# Replacing side chains in a minibinder for vitamin K epoxide reductase

The target is vitamin K epoxide reductase from an unclassified Synechococcus, possibly just one domain of it.

Target sequence: MNRFTALVVGLGTLFLIGNAEVLGQPSSNSASSSLRLAQHLKAIGVRFYGAWTCPACKRQLHLFGLNDIDAIPYIECNKPEQYPDQAKLCRNADLRVYPTWELSDGSRLEGVQSLATLRRWSGLN

Starting binder, the first baseline: DEEAEEAVFDAVVRYRLGSPVEPGDPADNPDYREALRVIRENYAQGRLSRAAYEEALRVLRRPRQ

Predicted structure:
């Protein structure tokens, strides 16, 4: 009966600190890499301004894939009745095009971006 | 089948990003029901791999909010 084992597992994060590690190994393929990028973008406060009816926005989402969509820091600009706070963010952003990616410092990328570009832009190596 | 995978992607995304989150059983949401139908019918027709089918269901059924 080990008293200390709980501390390893129940600690809410392995011994790790790099909580991402316990991803017990998601598949270590491109999907894993894109999910990590989506999580990074959200963690550093990036915003993805989009509209669900926008074809370019769908193309951008497709580059991440279905598994990643909840991790993308998506802001819906075209449903003001359902998401009034999100629509307000879009109005205040004075957007020119969808999609637009915005870092917390205000720098932006407009249009569909490759995942490699998003990695470089956001500082994920 | 690429066309089937695209239809599944669109239906799931419509529910998760394009449909309001409401209290209650997700099965009462028409976008949820449509996504489930698209996934199941394409799998039954042999147009989705088992892996694609299971991934789509897993994502569709994630809690929202």
């Amino acid at each position: 009966m080990n008293r200390f084992t709980a501390l390893v597992v129940g600690l809410g994060t392995l011994f790790l600190i790099g909580n991402a590690e316990v991803l017990g190994q998601p598949s270590s393929n491109s999907a894993s890499s894109s999910l990590r990028l989506a999580q990074h973008l959200k963690a550093i406060g990036v915003r993805f301004y989009g509209a669900w009816t926008c074809p370019a926005c769908k193309r951008q989402l497709h580059l991440f894939g279905l598994n990643d969509i909840d991790a993308i820091p998506y802001i819906e600009c075209n449903k003001p009745e359902q998401y009034p706070d999100q629509a307000k963010l879009c109005r205040n952003a004075d957007l020119r095009v969808y999609p637009t990616w915005e870092l917390s410092d205000g720098s932006r990328l407009e249009g569909v971006q490759s995942l490699a570009t998003l990695r470089r832009w956001s500082g994920l190596n | 089948d690429e066309e089937a995978e695209e239809a599944v992607f669109d239906a799931v995304v419509r529910y998760r990003l394009g449909s309001p989150v409401e209290p209650g059983d997700p099965a009462d949401n028409p976008d949820y029901r449509e996504a489930l139908r698209v996934i199941r019918e394409n799998y039954a027709q042999g147009r989705l791999s088992r892996a694609a089918y299971e991934e789509a269901l897993r994502v569709l059924r994630r809690p929202r909010q």

All structures and outcomes here come from a structural model and, though plausible, have not been tested by experiment.

## 1. What does F9->M do in the binder's first helix?

It is predicted to destabilize the complex. The binder's F9 rests against target L61, H62, G65 and L66. Methionine keeps most of this patch but misses L61, as does binder L17, while binder V13 picks it up. A flexible chain probably fills the space less well than a flat ring.

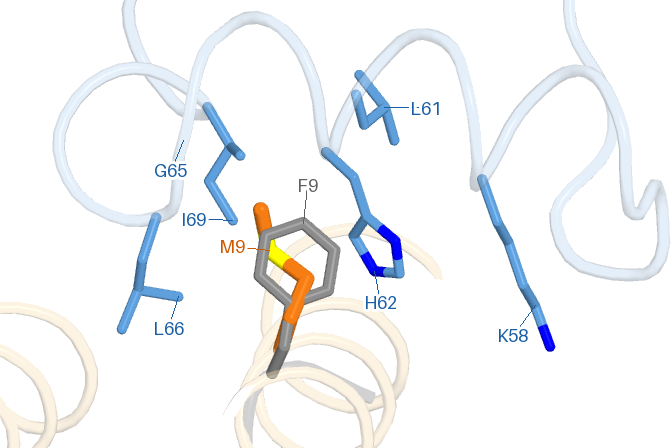
F9->M near target L61, H62, G65 and L66, with the old side chain gray, the new one orange and target residues blue. The close-ups each come from a single predicted structure, whose polar contacts are dashed; only those that persist from model to model count as bonds in the text.

## 2. How do L17->Y and E55->D fare together?

The variant comes out far behind in the prediction. Binder L17, in the first helix, lies against target L61 and Y74, while binder E55, in the third, only grazes target N67. Tyrosine may be too bulky here, but the model finds no reliable placement for the binder, so the cause stays uncertain.

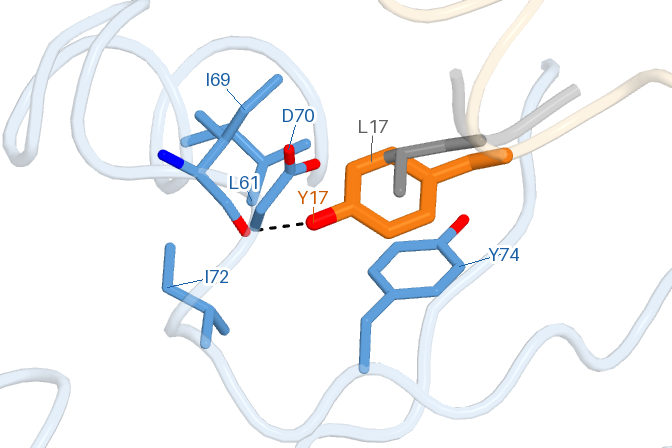
L17->Y beside target L61, I69 and Y74.

## 3. What happens with E6->H and R16->L?

These first-helix replacements are predicted to destabilize the complex. H6 lacks the hydrogen bond that E6 makes to target H62. L16 still touches target I69 but, being uncharged, gives up arginine's salt bridge to target D70. Either polar loss could matter.

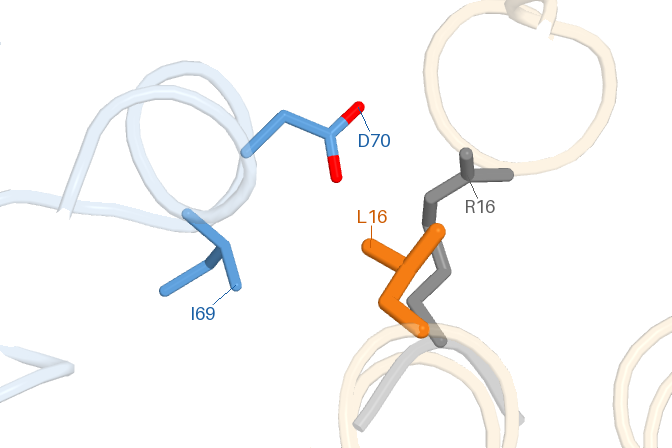
R16->L beside target I69 and D70.

## 4. What follows from F9->Q with A56->V?

The prediction puts this variant far behind, with no trustworthy binding arrangement. Binder A56, in the third helix, hardly reaches target L66, whereas F9 covers a largely nonpolar patch. Putting a polar amide on that patch is the likelier problem, although valine's part is unknown.

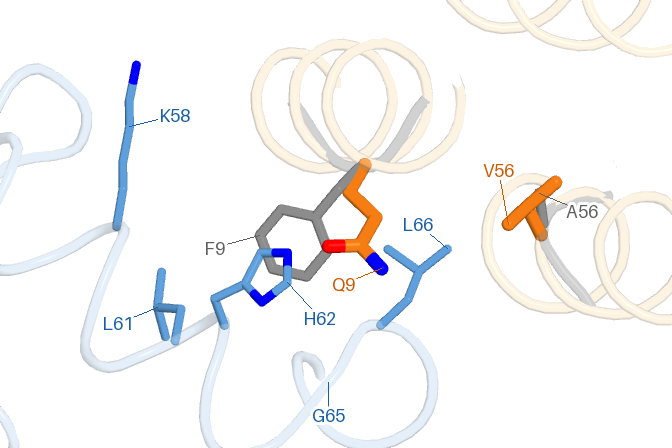
F9->Q and A56->V near target L61, H62 and L66, with the variant laid onto the earlier pose.

## 5. What about V13->W and R16->Y in the first helix?

The pair is predicted to destabilize the complex greatly. W13 keeps valine's contact with target I69 and reaches target L61, which binder L17 loses. Y16 stays on I69 but trades the salt bridge to target D70 for a hydrogen bond. Crowding and the lost charge pair are both possible causes.

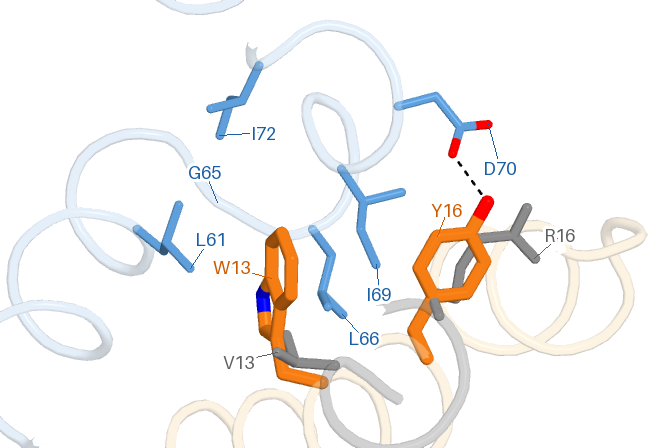
V13->W and R16->Y near target L61, I69 and D70.

## 6. Where do V13->Y and V59->I leave the design?

They leave it far behind in the prediction. Y13 moves off target I69 and onto L61. In the binder's third helix, I59 keeps target L66 and adds N67. Both variants with a ring at position 13 fare badly, suggesting a preference for a small side chain, though neither isolates it.

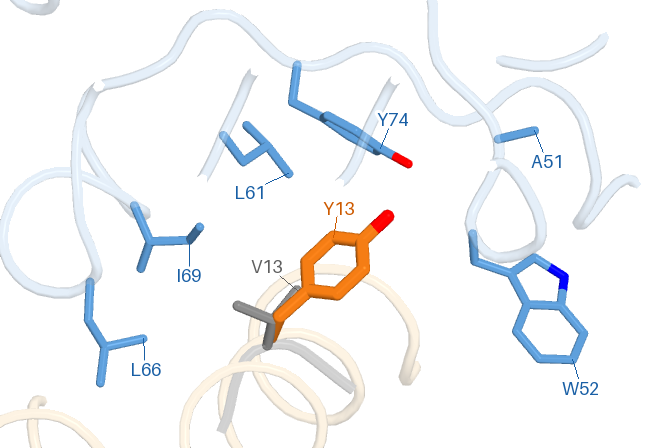
V13->Y near target L61, L66 and I69.

## 7. How does F9->Q fare alongside V12->W?

A large destabilization is predicted, and the model cannot place the binder with confidence. In the baseline, binder F9 and V12 sit about a helical turn apart and share target L66. Tryptophan may crowd that spot, but this repeats the result of the other Q9 variant, casting suspicion on glutamine.

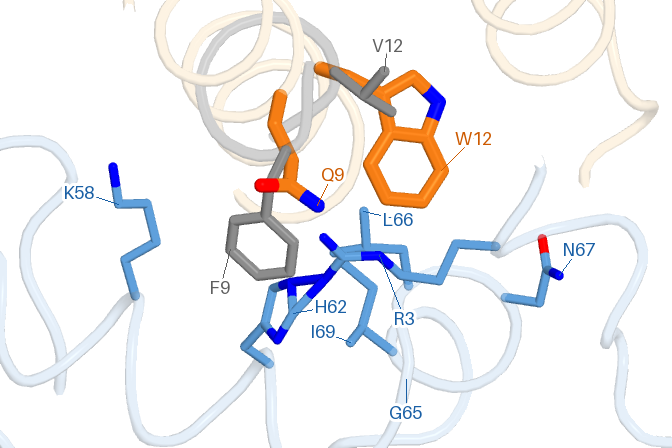
F9->Q and V12->W near target H62, G65 and L66.

## 8. What does E22->P do in the loop after the first helix?

It is predicted to stabilize the complex, and this variant becomes the baseline. E22 has no lasting target contact, and proline only brushes target Q82 and Y83. Nearby backbone hydrogen bonds rearrange: binder R14, S19 and P20 now reach target K79, Q86 and Y83, respectively, replacing links from G18 to K79 and S19 to Y83. Proline restricts the backbone, so it may help by shaping the loop.

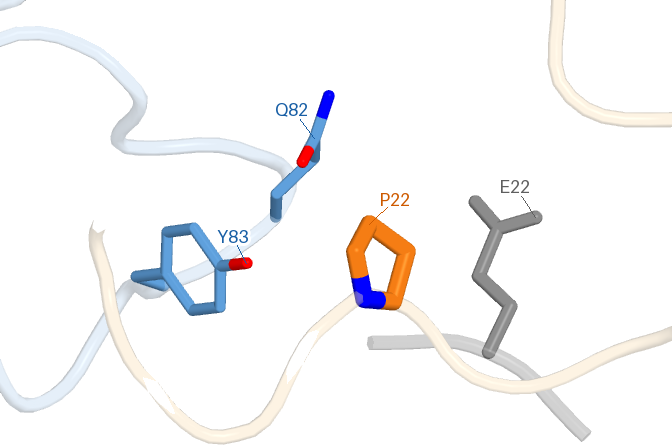
E22->P near target Q82 and Y83, with the old binder laid onto the new pose.

## 9. What is the effect of G18->L with R58->S?

The variant comes out level in the prediction, so the baseline stays. At the end of the binder's first helix, L18 meets target W52 and Y74 in place of glycine's backbone bond to Q86. In the third helix, S58 drops arginine's hydrogen bond to target N67, and binder R14 also leaves target W52. Gains and losses may cancel.

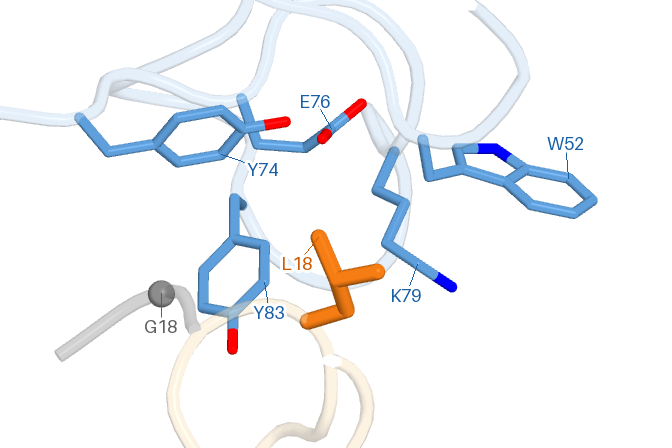
G18->L near target W52 and Y74, with the old binder laid onto the new pose.

## 10. How do L17->Q and R58->A compare with the baseline?

They come out behind in the prediction. Q17 stays against target Y74 and hydrogen-bonds to the backbone of I69, but loses leucine's packing on L61 and its backbone bond to Y83. A58 cannot bond to target N67. The new polar contact apparently does not cover these losses.

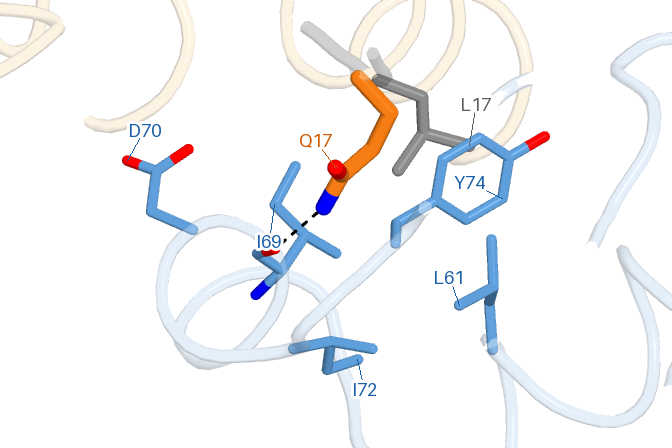
L17->Q near target L61, I69 and Y74.

## 11. What do E6->R and G18->V bring?

Together they are predicted to stabilize the complex, and both enter the baseline. R6 lies against target H62, which glutamate only skims in the preceding baseline, and binder D10 gains a hydrogen bond to that histidine. V18 nestles against target W52 and K79, with its backbone bonded to Y83. Both ends of the first helix gain packing, so the credit cannot yet be divided.

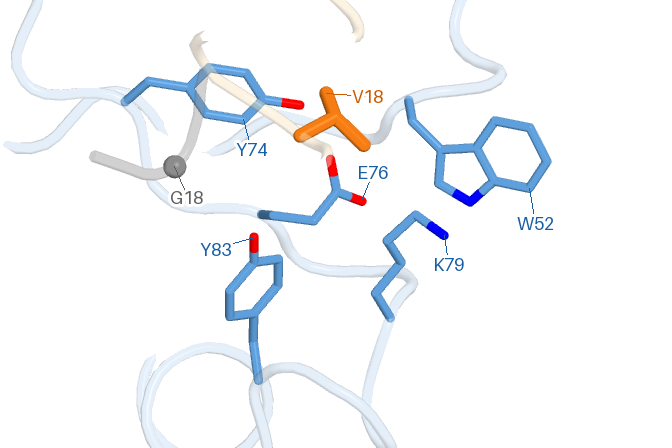
G18->V near target W52, K79 and Y83, with the old binder laid onto the new pose.

## 12. What happens when L17->R joins E55->L?

This variant comes out ahead in the prediction and is carried forward as the baseline. R17 retains leucine's packing on target I69 and Y74 and adds hydrogen bonds to the backbone of I69, I72 and Y74. Arginine suits such a site, with a hydrocarbon stem and a tip that donates to carbonyl oxygens. L55, meanwhile, brings a nonpolar side chain onto target L66. Either or both may account for the gain.

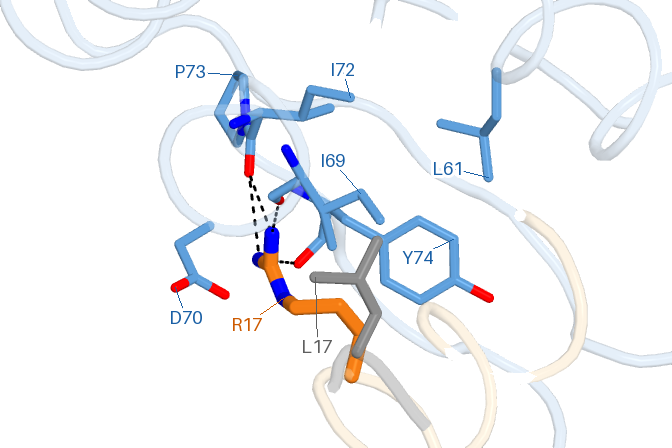
L17->R near target I69, I72 and Y74.

## 13. How does the complex respond to F9->Y and R62->G?

It is predicted to be greatly destabilized, and no dependable pose emerges. Tyrosine adds a hydroxyl to a ring that now sits among target L61, H62, G65, L66 and I69. Glycine, in the binder's tail, removes the side chain that hydrogen-bonds to target N67. A buried hydroxyl could be costly, but the two effects cannot be separated.

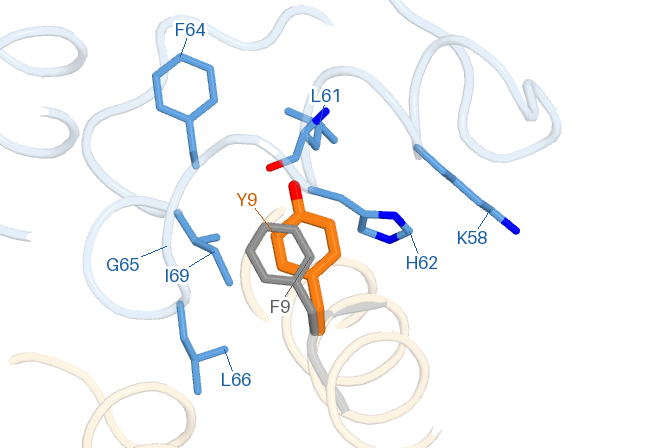
F9->Y near target L61, H62, L66 and I69, with the variant laid onto the earlier pose.

## 14. What does F9->V do on its own?

Valine comes out far behind in the prediction. It still touches target H62 and L66 but loses L61, G65 and I69. Being nonpolar is apparently not enough, as the side chain must also span the patch.

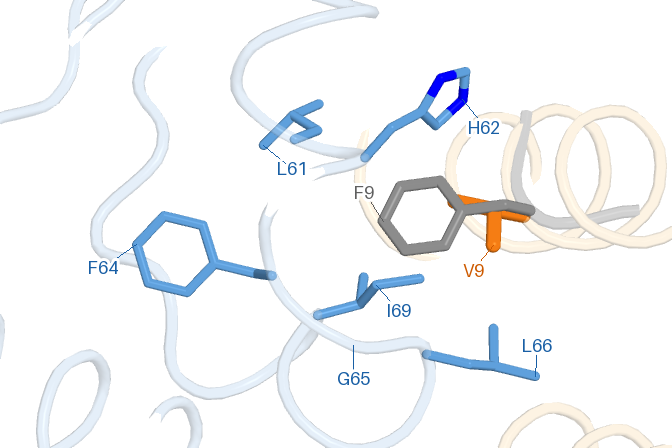
F9->V near target L61, H62, L66 and I69.

## 15. And what about F9->W?

Tryptophan is also predicted to destabilize the complex greatly. It keeps most of phenylalanine's partners, except target G65. However, binder V12 leaves target I69, and binder R17 loses its bonds to the I69 and I72 backbone, turning toward target W52 and E76. Despite new salt bridges, the larger ring seems to disturb its neighbors' fit.

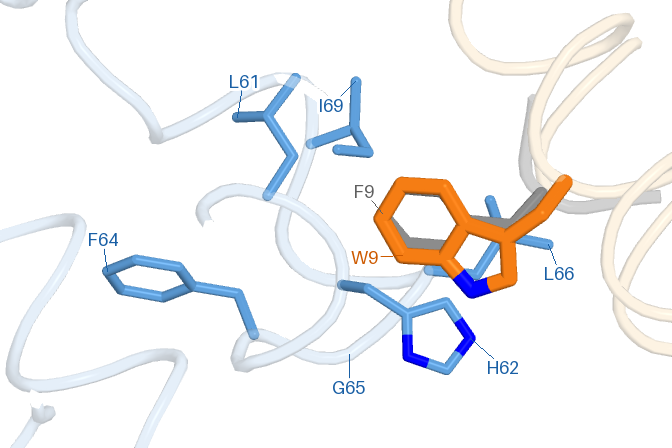
F9->W near target L61, H62, G65 and I69.

## 16. What does V18->G change?

Restoring glycine puts the variant far behind in the prediction. Packing on target W52 and K79 disappears, along with bonds from binder R17 to the target Y74 backbone and from binder S19 to target Y83. This lone replacement shows that valine matters in the current baseline, probably by covering W52 and steadying the helix end.

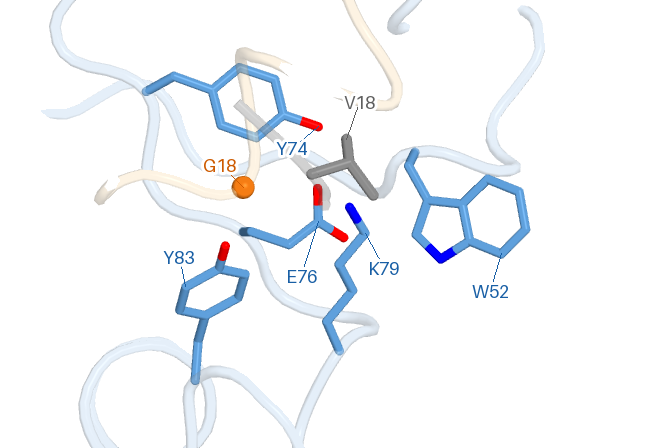
V18->G near target W52, K79 and Y83.

## 17. How do R14->N and V59->I fare?

The model predicts a large destabilization, and the binder shifts position. In the first helix, the shorter N14 scarcely reaches target W52, which arginine lies against. I59 again touches target L66 and N67, while binder F9 and V12 slip off target I69. Both I59 variants do poorly, but each carries another suspect replacement.

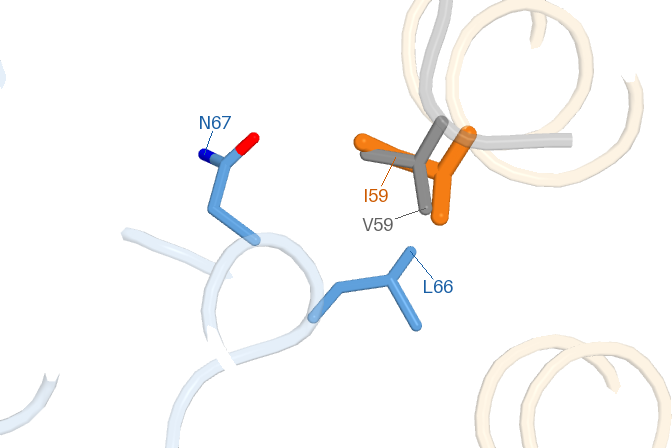
V59->I beside target L66 and N67.

## 18. What follows from R17->E and L55->E?

This pair comes out far behind in the prediction. E17 keeps contact with target Y74 and forms a salt bridge with K79, but it cannot donate to backbone carbonyls and sits near the like-charged target E76. E55 only grazes target L66, and binder V18 leaves target W52 and K79. Negative charge seems a poor match at one or both sites.

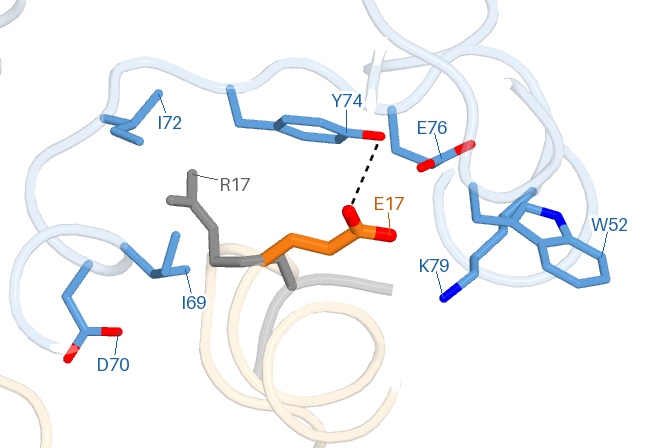
R17->E near target Y74, E76 and K79.

## 19. What do D10->N and R14->K do in the first helix?

They are predicted to destabilize the complex, so the baseline is kept. N10 retains the hydrogen bond to target H62, though not the packing, and touches target W52. K14 stays on W52, while binder V12 loses target I69. These modest changes do not clearly explain the result.

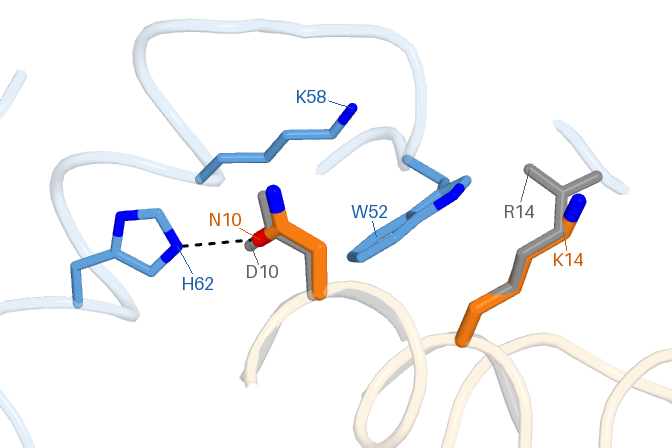
D10->N and R14->K near target W52, K58 and H62.

## What does this target want from a binder?

The best design is variant 12, which carries E6->R, L17->R, G18->V, E22->P and E55->L. It comes out far ahead of the start in the prediction, with a confidently modelled interface.

Final binder: DEEAERAVFDAVVRYRRVSPVPPGDPADNPDYREALRVIRENYAQGRLSRAAYELALRVLRRPRQ

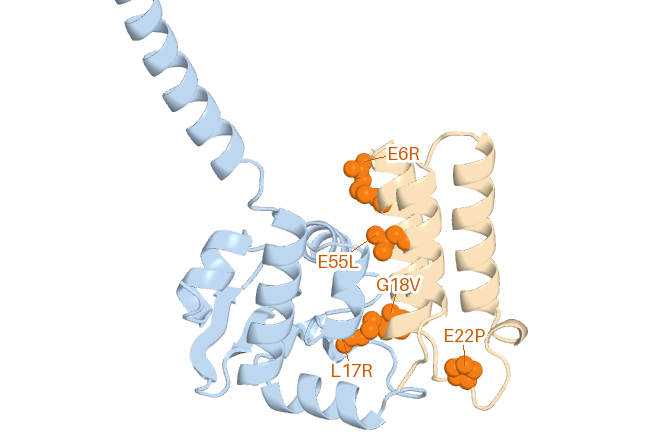
The final complex, with the target pale blue, the binder pale orange and side chains that differ from the start as orange spheres.

The predictions favor a first helix anchored by F9 on target L61, H62, G65, L66 and I69. Around it, they favor compact nonpolar binder residues: V12 and V13 on target I69, and L55 and V59 on target L66. Binder V18 covers target W52 and K79, and P22 probably shapes the following loop. Single replacements support F9, V18 and P22 directly, while the evidence elsewhere comes from pairs.

Among polar side chains, the predictions favor binder R17 reaching the backbone of target I69, I72 and Y74. They also favor keeping binder R6 and D10 at target H62, R14 on target W52, R16 paired with target D70, and R62 bonded to target N67.

They weigh against every alternative tried at binder position 9 and against returning to glycine at 18. Less certainly, they disfavor large rings at 12, 13 and 17, isoleucine at 59, acidic side chains at 17 and 55, and removing the charge at 16.